# Substitutions in a nanobody against a DUF222 domain protein

The target is a DUF222 domain-containing protein from Micrococcales.

Target sequence: MPTFEDPSRDADELAEAARGLAYATRQIESPEDTYEVLGSLHLTLSRIKQGLQQLAAWHDRRASFAATDDGDRVAGHDHTVKAGGWLMIAAASTEQVVQLVMKAHSENGRIAWQPDSAPTRSAGLAEVLAEREAALDPELPASGHTNQSTGLTR

Starting nanobody, numbered sequentially rather than by an antibody scheme: QVQLVESGGGSVQAGGSLRLSCAASGVTISTLRLGWFRQAPGKQREFVAAIMSSDGGTYYADSVKGRFTITRDNAKNTMYLQMDSLKPEDTAVYYCNAFDASSSGNGQSYWGQGTQVTVSS

Folding the sequences together gives this model.
Amino acid sequence: MPTFEDPSRDADELAEAARGLAYATRQIESPEDTYEVLGSLHLTLSRIKQGLQQLAAWHDRRASFAATDDGDRVAGHDHTVKAGGWLMIAAASTEQVVQLVMKAHSENGRIAWQPDSAPTRSAGLAEVLAEREAALDPELPASGHTNQSTGLTR
Amino acid sequence: QVQLVESGGGSVQAGGSLRLSCAASGVTISTLRLGWFRQAPGKQREFVAAIMSSDGGTYYADSVKGRFTITRDNAKNTMYLQMDSLKPEDTAVYYCNAFDASSSGNGQSYWGQGTQVTVSS
């Protein structure tokens, strides 16, 4: 559950959710889940970009409070400005990733996933001929595999 | 609509000088954090200089300290980068950047299209 008030806890929960996604996408049983996953990734990356921008802004506002461990305020301020700079670059780079995921999501949305039973054929004549051959020698119904991944406890 | 437009790029010999300008429209730069970044071919974009929104302090990458100066002219809604004692290593596309560092903002940032600086030896 997001806290909306505790950024350390929200960041930790994000990291755990990302670990779960990385595991779950190793084997996808329901092809239609890929459309929903790509949509959620688009939204996630957009929100991460906003967080990076806000972290950069936070460093800008707080730079006058910084010092190094040995009390060097000039060096501490300098580190804070540089950290903000990297965060702004990271946000711009994340926007590029957002655009790429959007394109993949758009292409994915045009796919009609075919049953995983016989050698794939183009639509039209080839498909008609394949169906006639399957009717003469039916082997298995279309696959009905459940999308079951052993979830690690979290 | 917000736009940042860089100008003043070009080719110079090592030891020369250039002044980059970044004109803003659709946003008032006087309250924003201002900065310059650069990207050499095949390299990652890197920080060059900044003016902080909170106190107007200026900050520079170690590689340009003492050679580059960032300024702003609030009346013209324009920021500048004066580049002196240019080296071939300064060859890059230079981008201006501005963003809202206020606690009420989303950290909204704006980037220019870039201007090429080429320093020949």

All structures and binding effects here are model predictions, and experiments might show something different.

## Trial 1

Following F99W, D100E and S103G, the target is predicted to be bound far more weakly than by the parent sequence, here the starting nanobody. In the parent's CDR3, F99 rests against target A56, A57 and M88, D100 grazes target A57, and S103 lies against target R61. The variant has no reliable pose. Tryptophan may be too bulky for the patch, but its effect cannot be separated from the others.

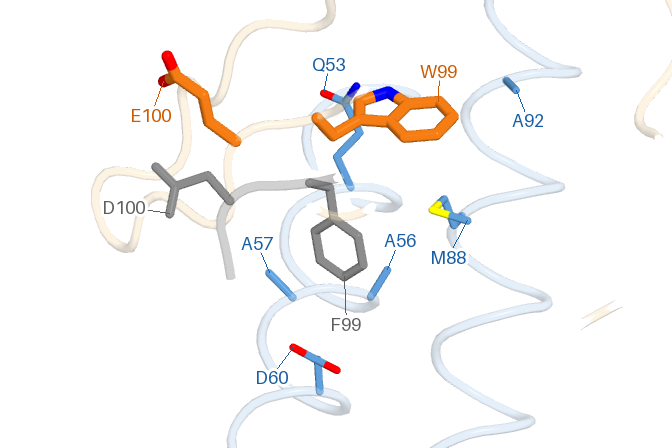
F99W and D100E near target A56, A57 and M88, with old side chains gray, new ones orange and target residues blue. The close-ups each come from a single predicted structure, whose polar contacts are dashed; the text counts only contacts that most of the models share.

## Trial 2

With R33L and N106S, the predicted interaction is severely undermined, and no dependable complex emerges. In the parent, R33 of CDR1 lies against target M88 and forms a salt bridge with target D60, whereas N106 of CDR3 only skims target Q50, Q53 and Q54. Leucine lacks both the charge and the reach of arginine, making R33L the likelier cause.

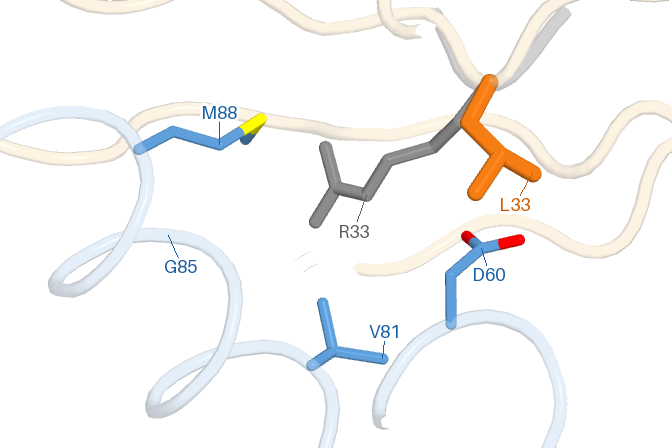
R33L, superimposed on the parent's pose, near target D60, V81 and M88.

## Trial 3

Judged against the parent sequence, Y59F, F99Y and S109L confer diminished predicted binding. Y59F removes the CDR2 hydroxyl that can hydrogen-bond to target H77, while F99Y adds a hydroxyl beside the nonpolar target A56, A57 and M88. S109L enlarges a residue at the margin of target Q53. Either hydroxyl change could be costly, but the variant's pose is too uncertain to tell.

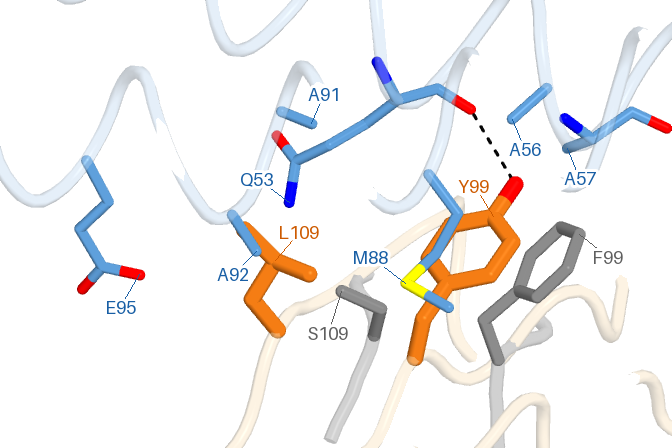
F99Y and S109L near target Q53, A56, A57 and M88.

## Trial 4

Upon substitution with R33M, F99L and D100N, the complex is predicted to form about as readily as before, though in a shifted pose. Binder M33 gives up the salt bridge but lies along target A56, D60 and M88. Binder L99 leaves the phenylalanine's patch for target Q53, and N100 stays peripheral.

A positive charge at position 33 is therefore dispensable in this combination. Methionine may succeed in standing in for arginine because it is also long and unbranched.

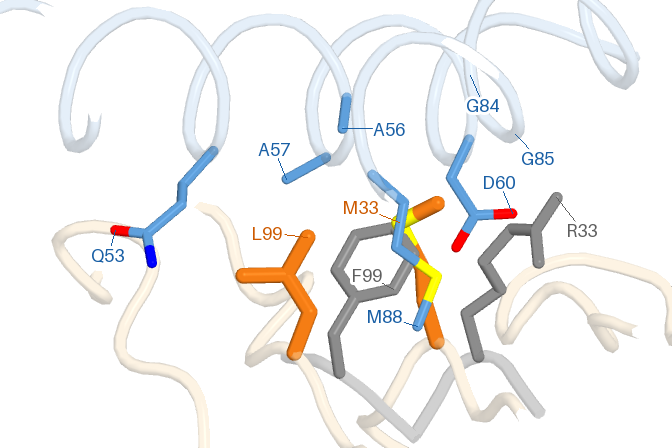
R33M and F99L near target Q53, A56, D60 and M88.

## Trial 5

The expectation is that S54L, F99P, N106L and Q108L greatly weaken binding. No pose can be assigned with confidence. The leucines replace polar residues at the interface's rim, near target D60 for binder position 54 and target Q53 for the other two. Proline removes the ring that covers target M88 and constrains the CDR3 backbone, which plausibly matters more.

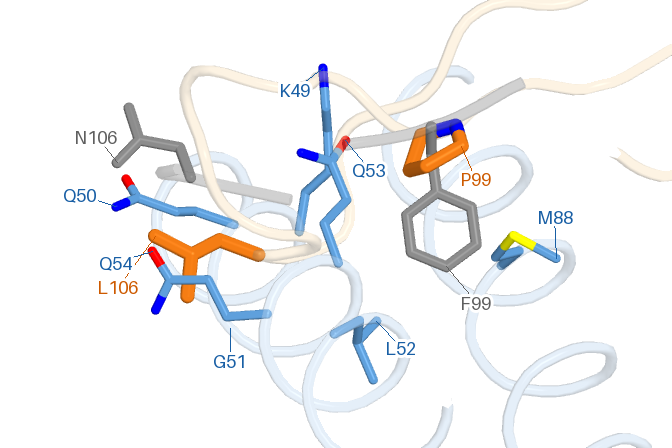
F99P and N106L, superimposed on the parent's pose, near target Q50, Q53, Q54 and M88.

## Trial 6

Following A101I, S102G, G107L and Q108D, the target is predicted to be bound far less well. The parent holds CDR3 against a target helix by backbone hydrogen bonds, from A101 and S102 to target R61 and from G107 to target Q53. Branched side chains at 101 and 107, or added flexibility at 102, could disturb this arrangement. Without a trustworthy model of the variant, these remain conjectures.

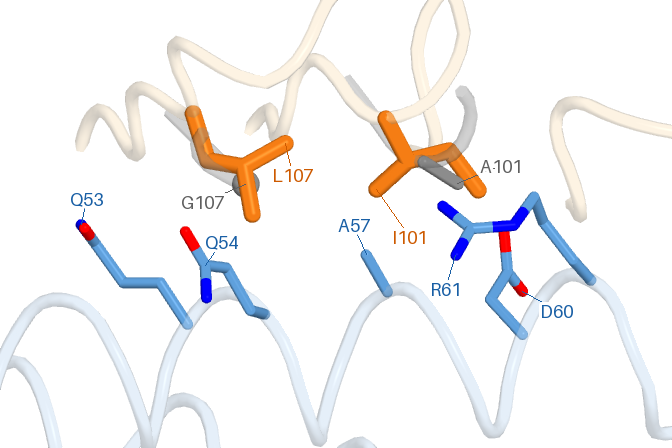
A101I and G107L near target Q53, A57, D60 and R61.

## Trial 7

Owing to R33L, S103D and G107I, the modelled interaction is badly undermined, and the binder finds no convincing position. Aspartate at 103 might seem a natural partner for target R61, but it arrives with a rigidly branched residue at 107 and the loss of the arginine that pairs with target D60. The resemblance to trial 2 adds to the suspicion against leucine at 33.

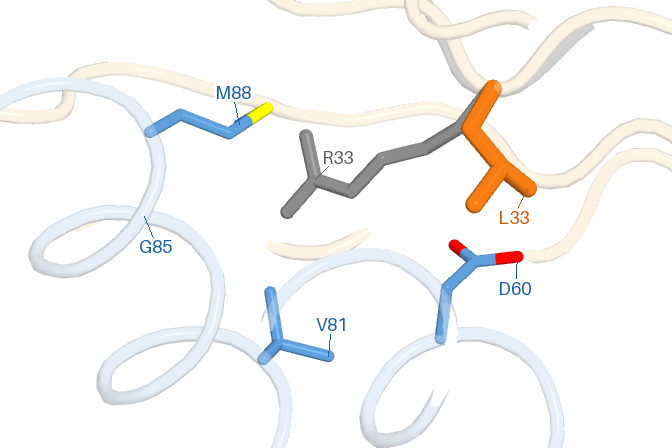
R33L, superimposed on the parent's pose, near target D60, V81 and M88.

## Trial 8

Relative to the parent sequence, A101S and S103L confer greatly improved predicted binding. Binder S101 keeps the alanine's contacts with target A57 and D60 and its backbone hydrogen bond to target R61. Binder L103 meets target R61, as the serine did. Elsewhere, binder R33 gains a hydrogen bond to the backbone of target V81, F47 reaches target K82, and Y59 reaches target D78, while binder S53 loses its hydrogen bond to target D60.

Serine plausibly adds polarity beside an aspartate with little extra bulk, and leucine may cover more of the arginine's hydrocarbon stem. Neither is tested alone, and both are carried into the new parent sequence.

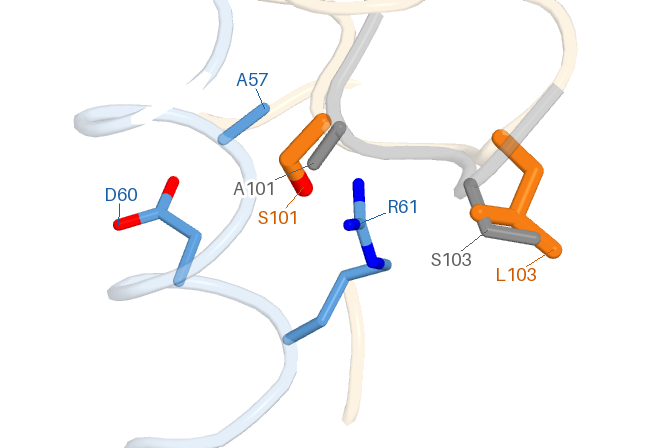
A101S and S103L near target A57, D60 and R61.

## Trial 9

With M52T, S54K, Y59A and F99M, the complex is predicted to form more readily. Binder M99 covers target A56, A57 and M88 with a flexible chain in place of a ring. In CDR2, T52 largely withdraws from target D60 and V81, K54 just reaches target R61, and A59 gives up target H77 but keeps target D78 and V81.

Binder S53 now hydrogen-bonds to target D60 through both backbone and side chain, and the backbone of binder Y60 bonds to target K82. Smaller side chains may let CDR2 settle more favorably, offsetting the loss of the R33 salt bridge and of contacts made by L103 and G107. All four substitutions are retained.

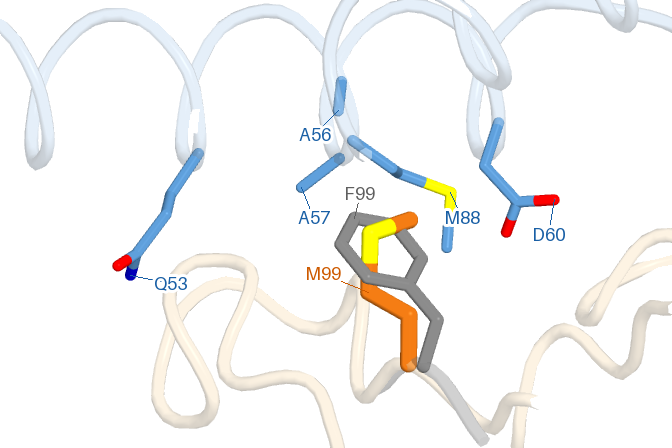
F99M near target A56, A57, D60 and M88.

## Trial 10

The prediction is that K54G, N97A and G107Q strengthen binding. Binder Q107 restores the backbone hydrogen bond to target Q53 and rests against target A57. Glycine at 54 removes a positive charge near target R61, while position 97 remains barely in reach of target M88. Binder L103 regains target R61 and framework W111 gains target I89, although binder N106 releases target Q54.

Glutamine may suit this partly polar surface, and relief of charge repulsion may also help. The three substitutions together define the new parent sequence.

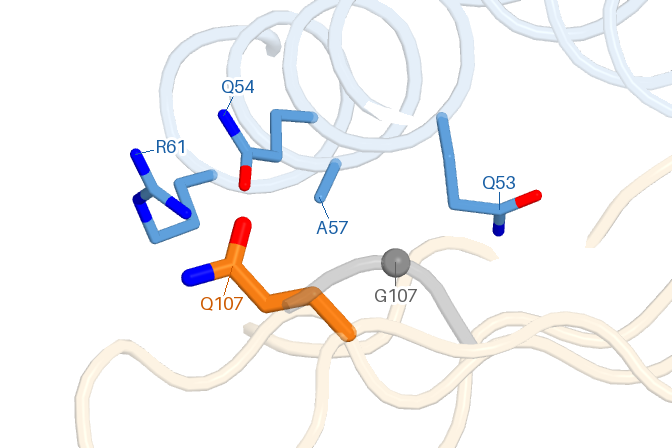
G107Q near target Q53, Q54, A57 and R61.

## Trial 11

Following G57I, M99Y and L103M, the target is expected to be bound less well than by the parent sequence. Yet binder I57 gains contact with target A63, S64 and H77, Y99 adds a hydrogen bond to the backbone of target Q53, and M103 still meets target R61.

The losses lie elsewhere: binder F47 leaves target V81, W111 leaves target I89, and Q107 loses its bond to target Q53. Added bulk may displace the binder, so local gains need not improve the whole interface.

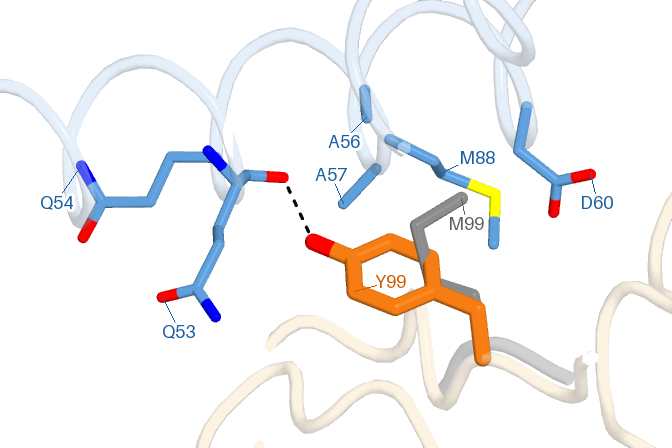
M99Y near target Q53, A56, A57 and M88.

## Trial 12

With S53K, A59P and M99Y, the predicted interaction is greatly undermined. Binder K53 loses the serine's hydrogen bonds to target D60 and scarcely reaches it, despite its opposite charge. Binder P59 adds contact with target H77, but Y99 loses target A56. Binder R33 regains its salt bridge, yet both it and F37 leave target M88, and binder K65 loses a salt bridge to target D78. The short serine probably offers a geometry that lysine cannot reproduce.

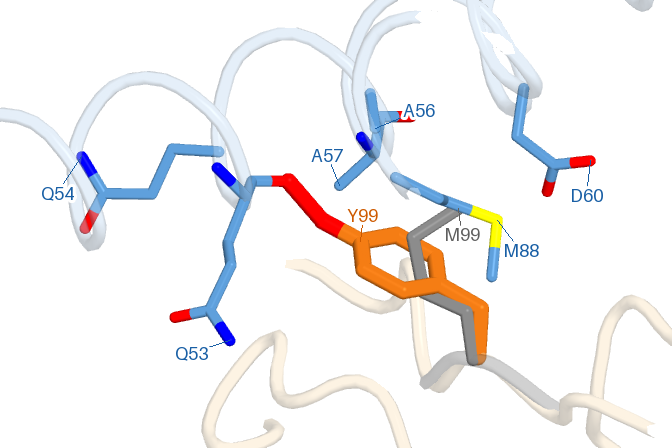
M99Y near target A56, A57, D60 and M88.

## Trial 13

Compared with the parent sequence, T58P, Q107V and S109R confer diminished predicted binding. Binder V107 and R109 both touch target Q53, but the hydrogen bonds that Q107 and S109 make to it disappear. Binder P58 stays at the edge, near target D78, while F47 and W111 again lose target V81 and I89. Simple contact with target Q53 appears to be a poor replacement for hydrogen bonding.

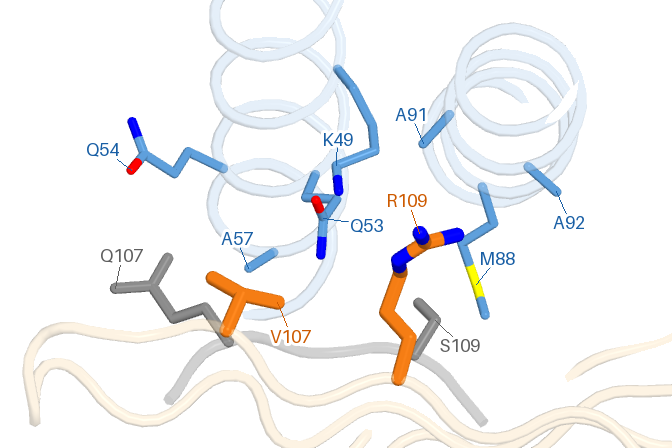
Q107V and S109R near target Q53, Q54 and A57.

## Trial 14

Upon substitution with A50L, S101N, L103S and S109D, the complex is predicted to form far less readily. Binder N101 hydrogen-bonds to target D60, as S101 does in the parent, but loses target A57 and the backbone bond to target R61. Binder S103 only brushes that arginine, and D109 no longer bonds to target Q53.

Binder L50 presses against target V81 and G85, while framework F47 and R45 lose target V81 and I89. Leucine may act as a wedge where alanine leaves room.

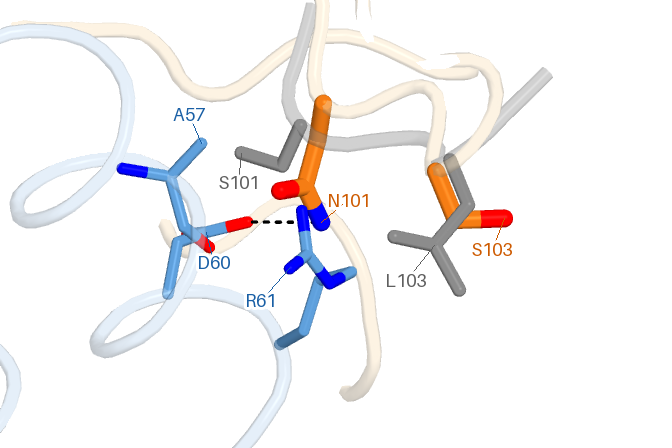
S101N and L103S near target A57, D60 and R61.

## Trial 15

L32K, A59Y, S101A and Q108P are expected to weaken binding greatly, and they yield no credible pose. Binder Y59 restores bulk beside target D78 and V81, and A101 removes the hydroxyl that bonds to target D60. Both residues are accommodated in the starting design, however. The cause may instead involve the new charge at 32 or the rigid proline at 108, acting on loop shape, since neither position has much target contact.

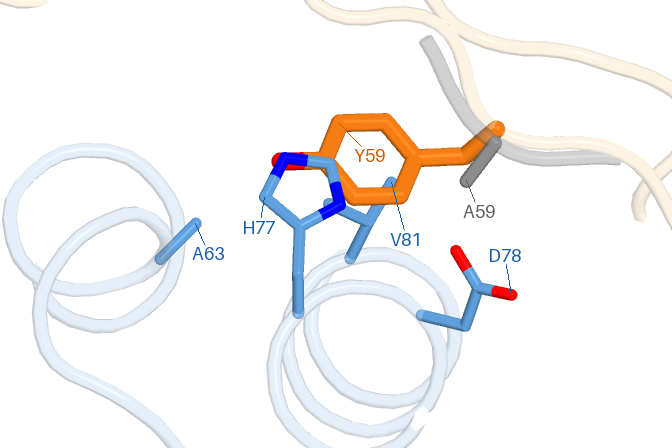
A59Y, superimposed on the parent's pose, near target H77, D78 and V81.

## Trial 16

Following A50L, D55L, D100L and S101D, the target is predicted to be bound far more weakly. Binder D101 forms a salt bridge with target R61 but forfeits the serine's hydrogen bonds and its contact with target A57. Repulsion from target D60 may contribute. The leucines at 55 and 100 find no lasting partner. Binder L50 again meets target V81, while F47 and R33 lose their hold on it.

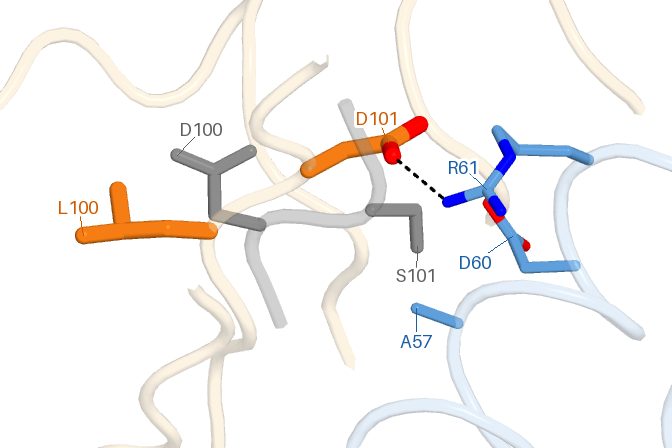
S101D and D100L near target A57, D60 and R61.

## Trial 17

With A50M, D55L, S101N and L103M, the modelled interaction is severely undermined. Binder N101 and M103 preserve most of the local contacts, so these do not explain the size of the loss. Binder M50 reaches target V81 and M88, while R33 leaves target M88 and A59 leaves target D78. Crowding at position 50 is a plausible cause, although every enlargement there accompanies a replacement of S101.

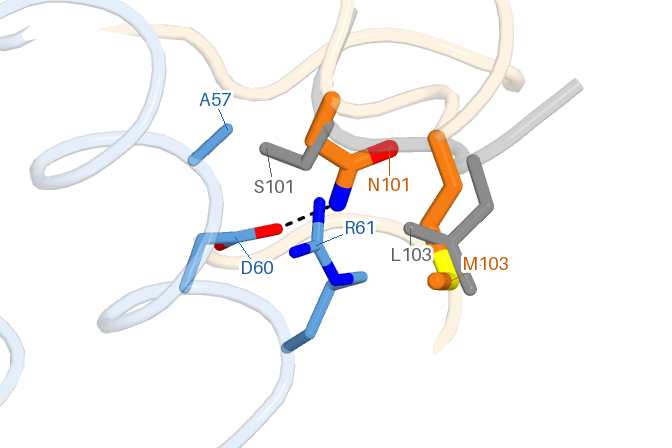
S101N and L103M near target A57, D60 and R61.

## The final design

The best design is that of trial 10, with a confidently modelled interface and far stronger predicted binding than the start. It carries M52T, S54G, Y59A, N97A, F99M, A101S, S103L and G107Q.

Final sequence: QVQLVESGGGSVQAGGSLRLSCAASGVTISTLRLGWFRQAPGKQREFVAAITSGDGGTAYADSVKGRFTITRDNAKNTMYLQMDSLKPEDTAVYYCAAMDSSLSGNQQSYWGQGTQVTVSS

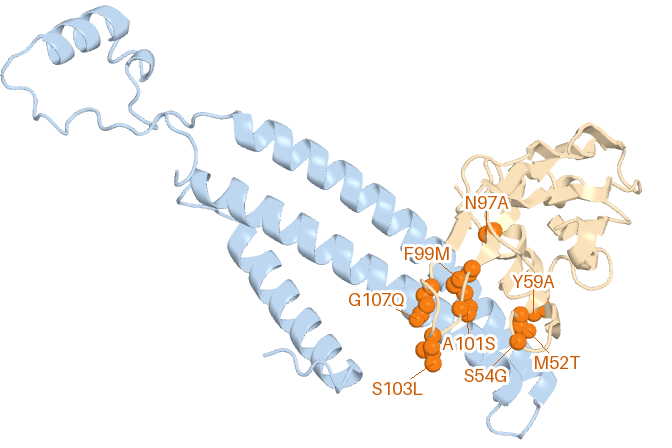
The final complex, with the target pale blue, the binder pale orange and side chains that differ from the start as orange spheres.

## What the predictions favor

Along the helix bearing target Q53 to R61, the predictions favor compact hydrogen-bonding residues: binder S53 and S101 at target D60, with Q107 and S109 at target Q53. Beside them, flexible, nonpolar M99 covers target A56, A57 and M88, and L103 lies against target R61. Position 33 appears to suit a long, unbranched side chain spanning target D60 and M88.

The surface from target V81 to A92 is held by framework F37, R45, F47 and W111, with small residues favored nearby at 50 and 59. Binder D62 and K65 add salt bridges to target K82 and D78. These framework residues are never varied, so their importance is inferred from contacts.

Because substitutions come in groups, the cautions are also inferences. The predictions disfavor leucine at 33, enlargement at 50, lysine at 53, tryptophan, tyrosine or proline at 99, anything larger than serine at 101, and branched hydrophobic residues at 107. They favor preserving the hydrogen bonds and framework contacts over adding bulk or an isolated salt bridge.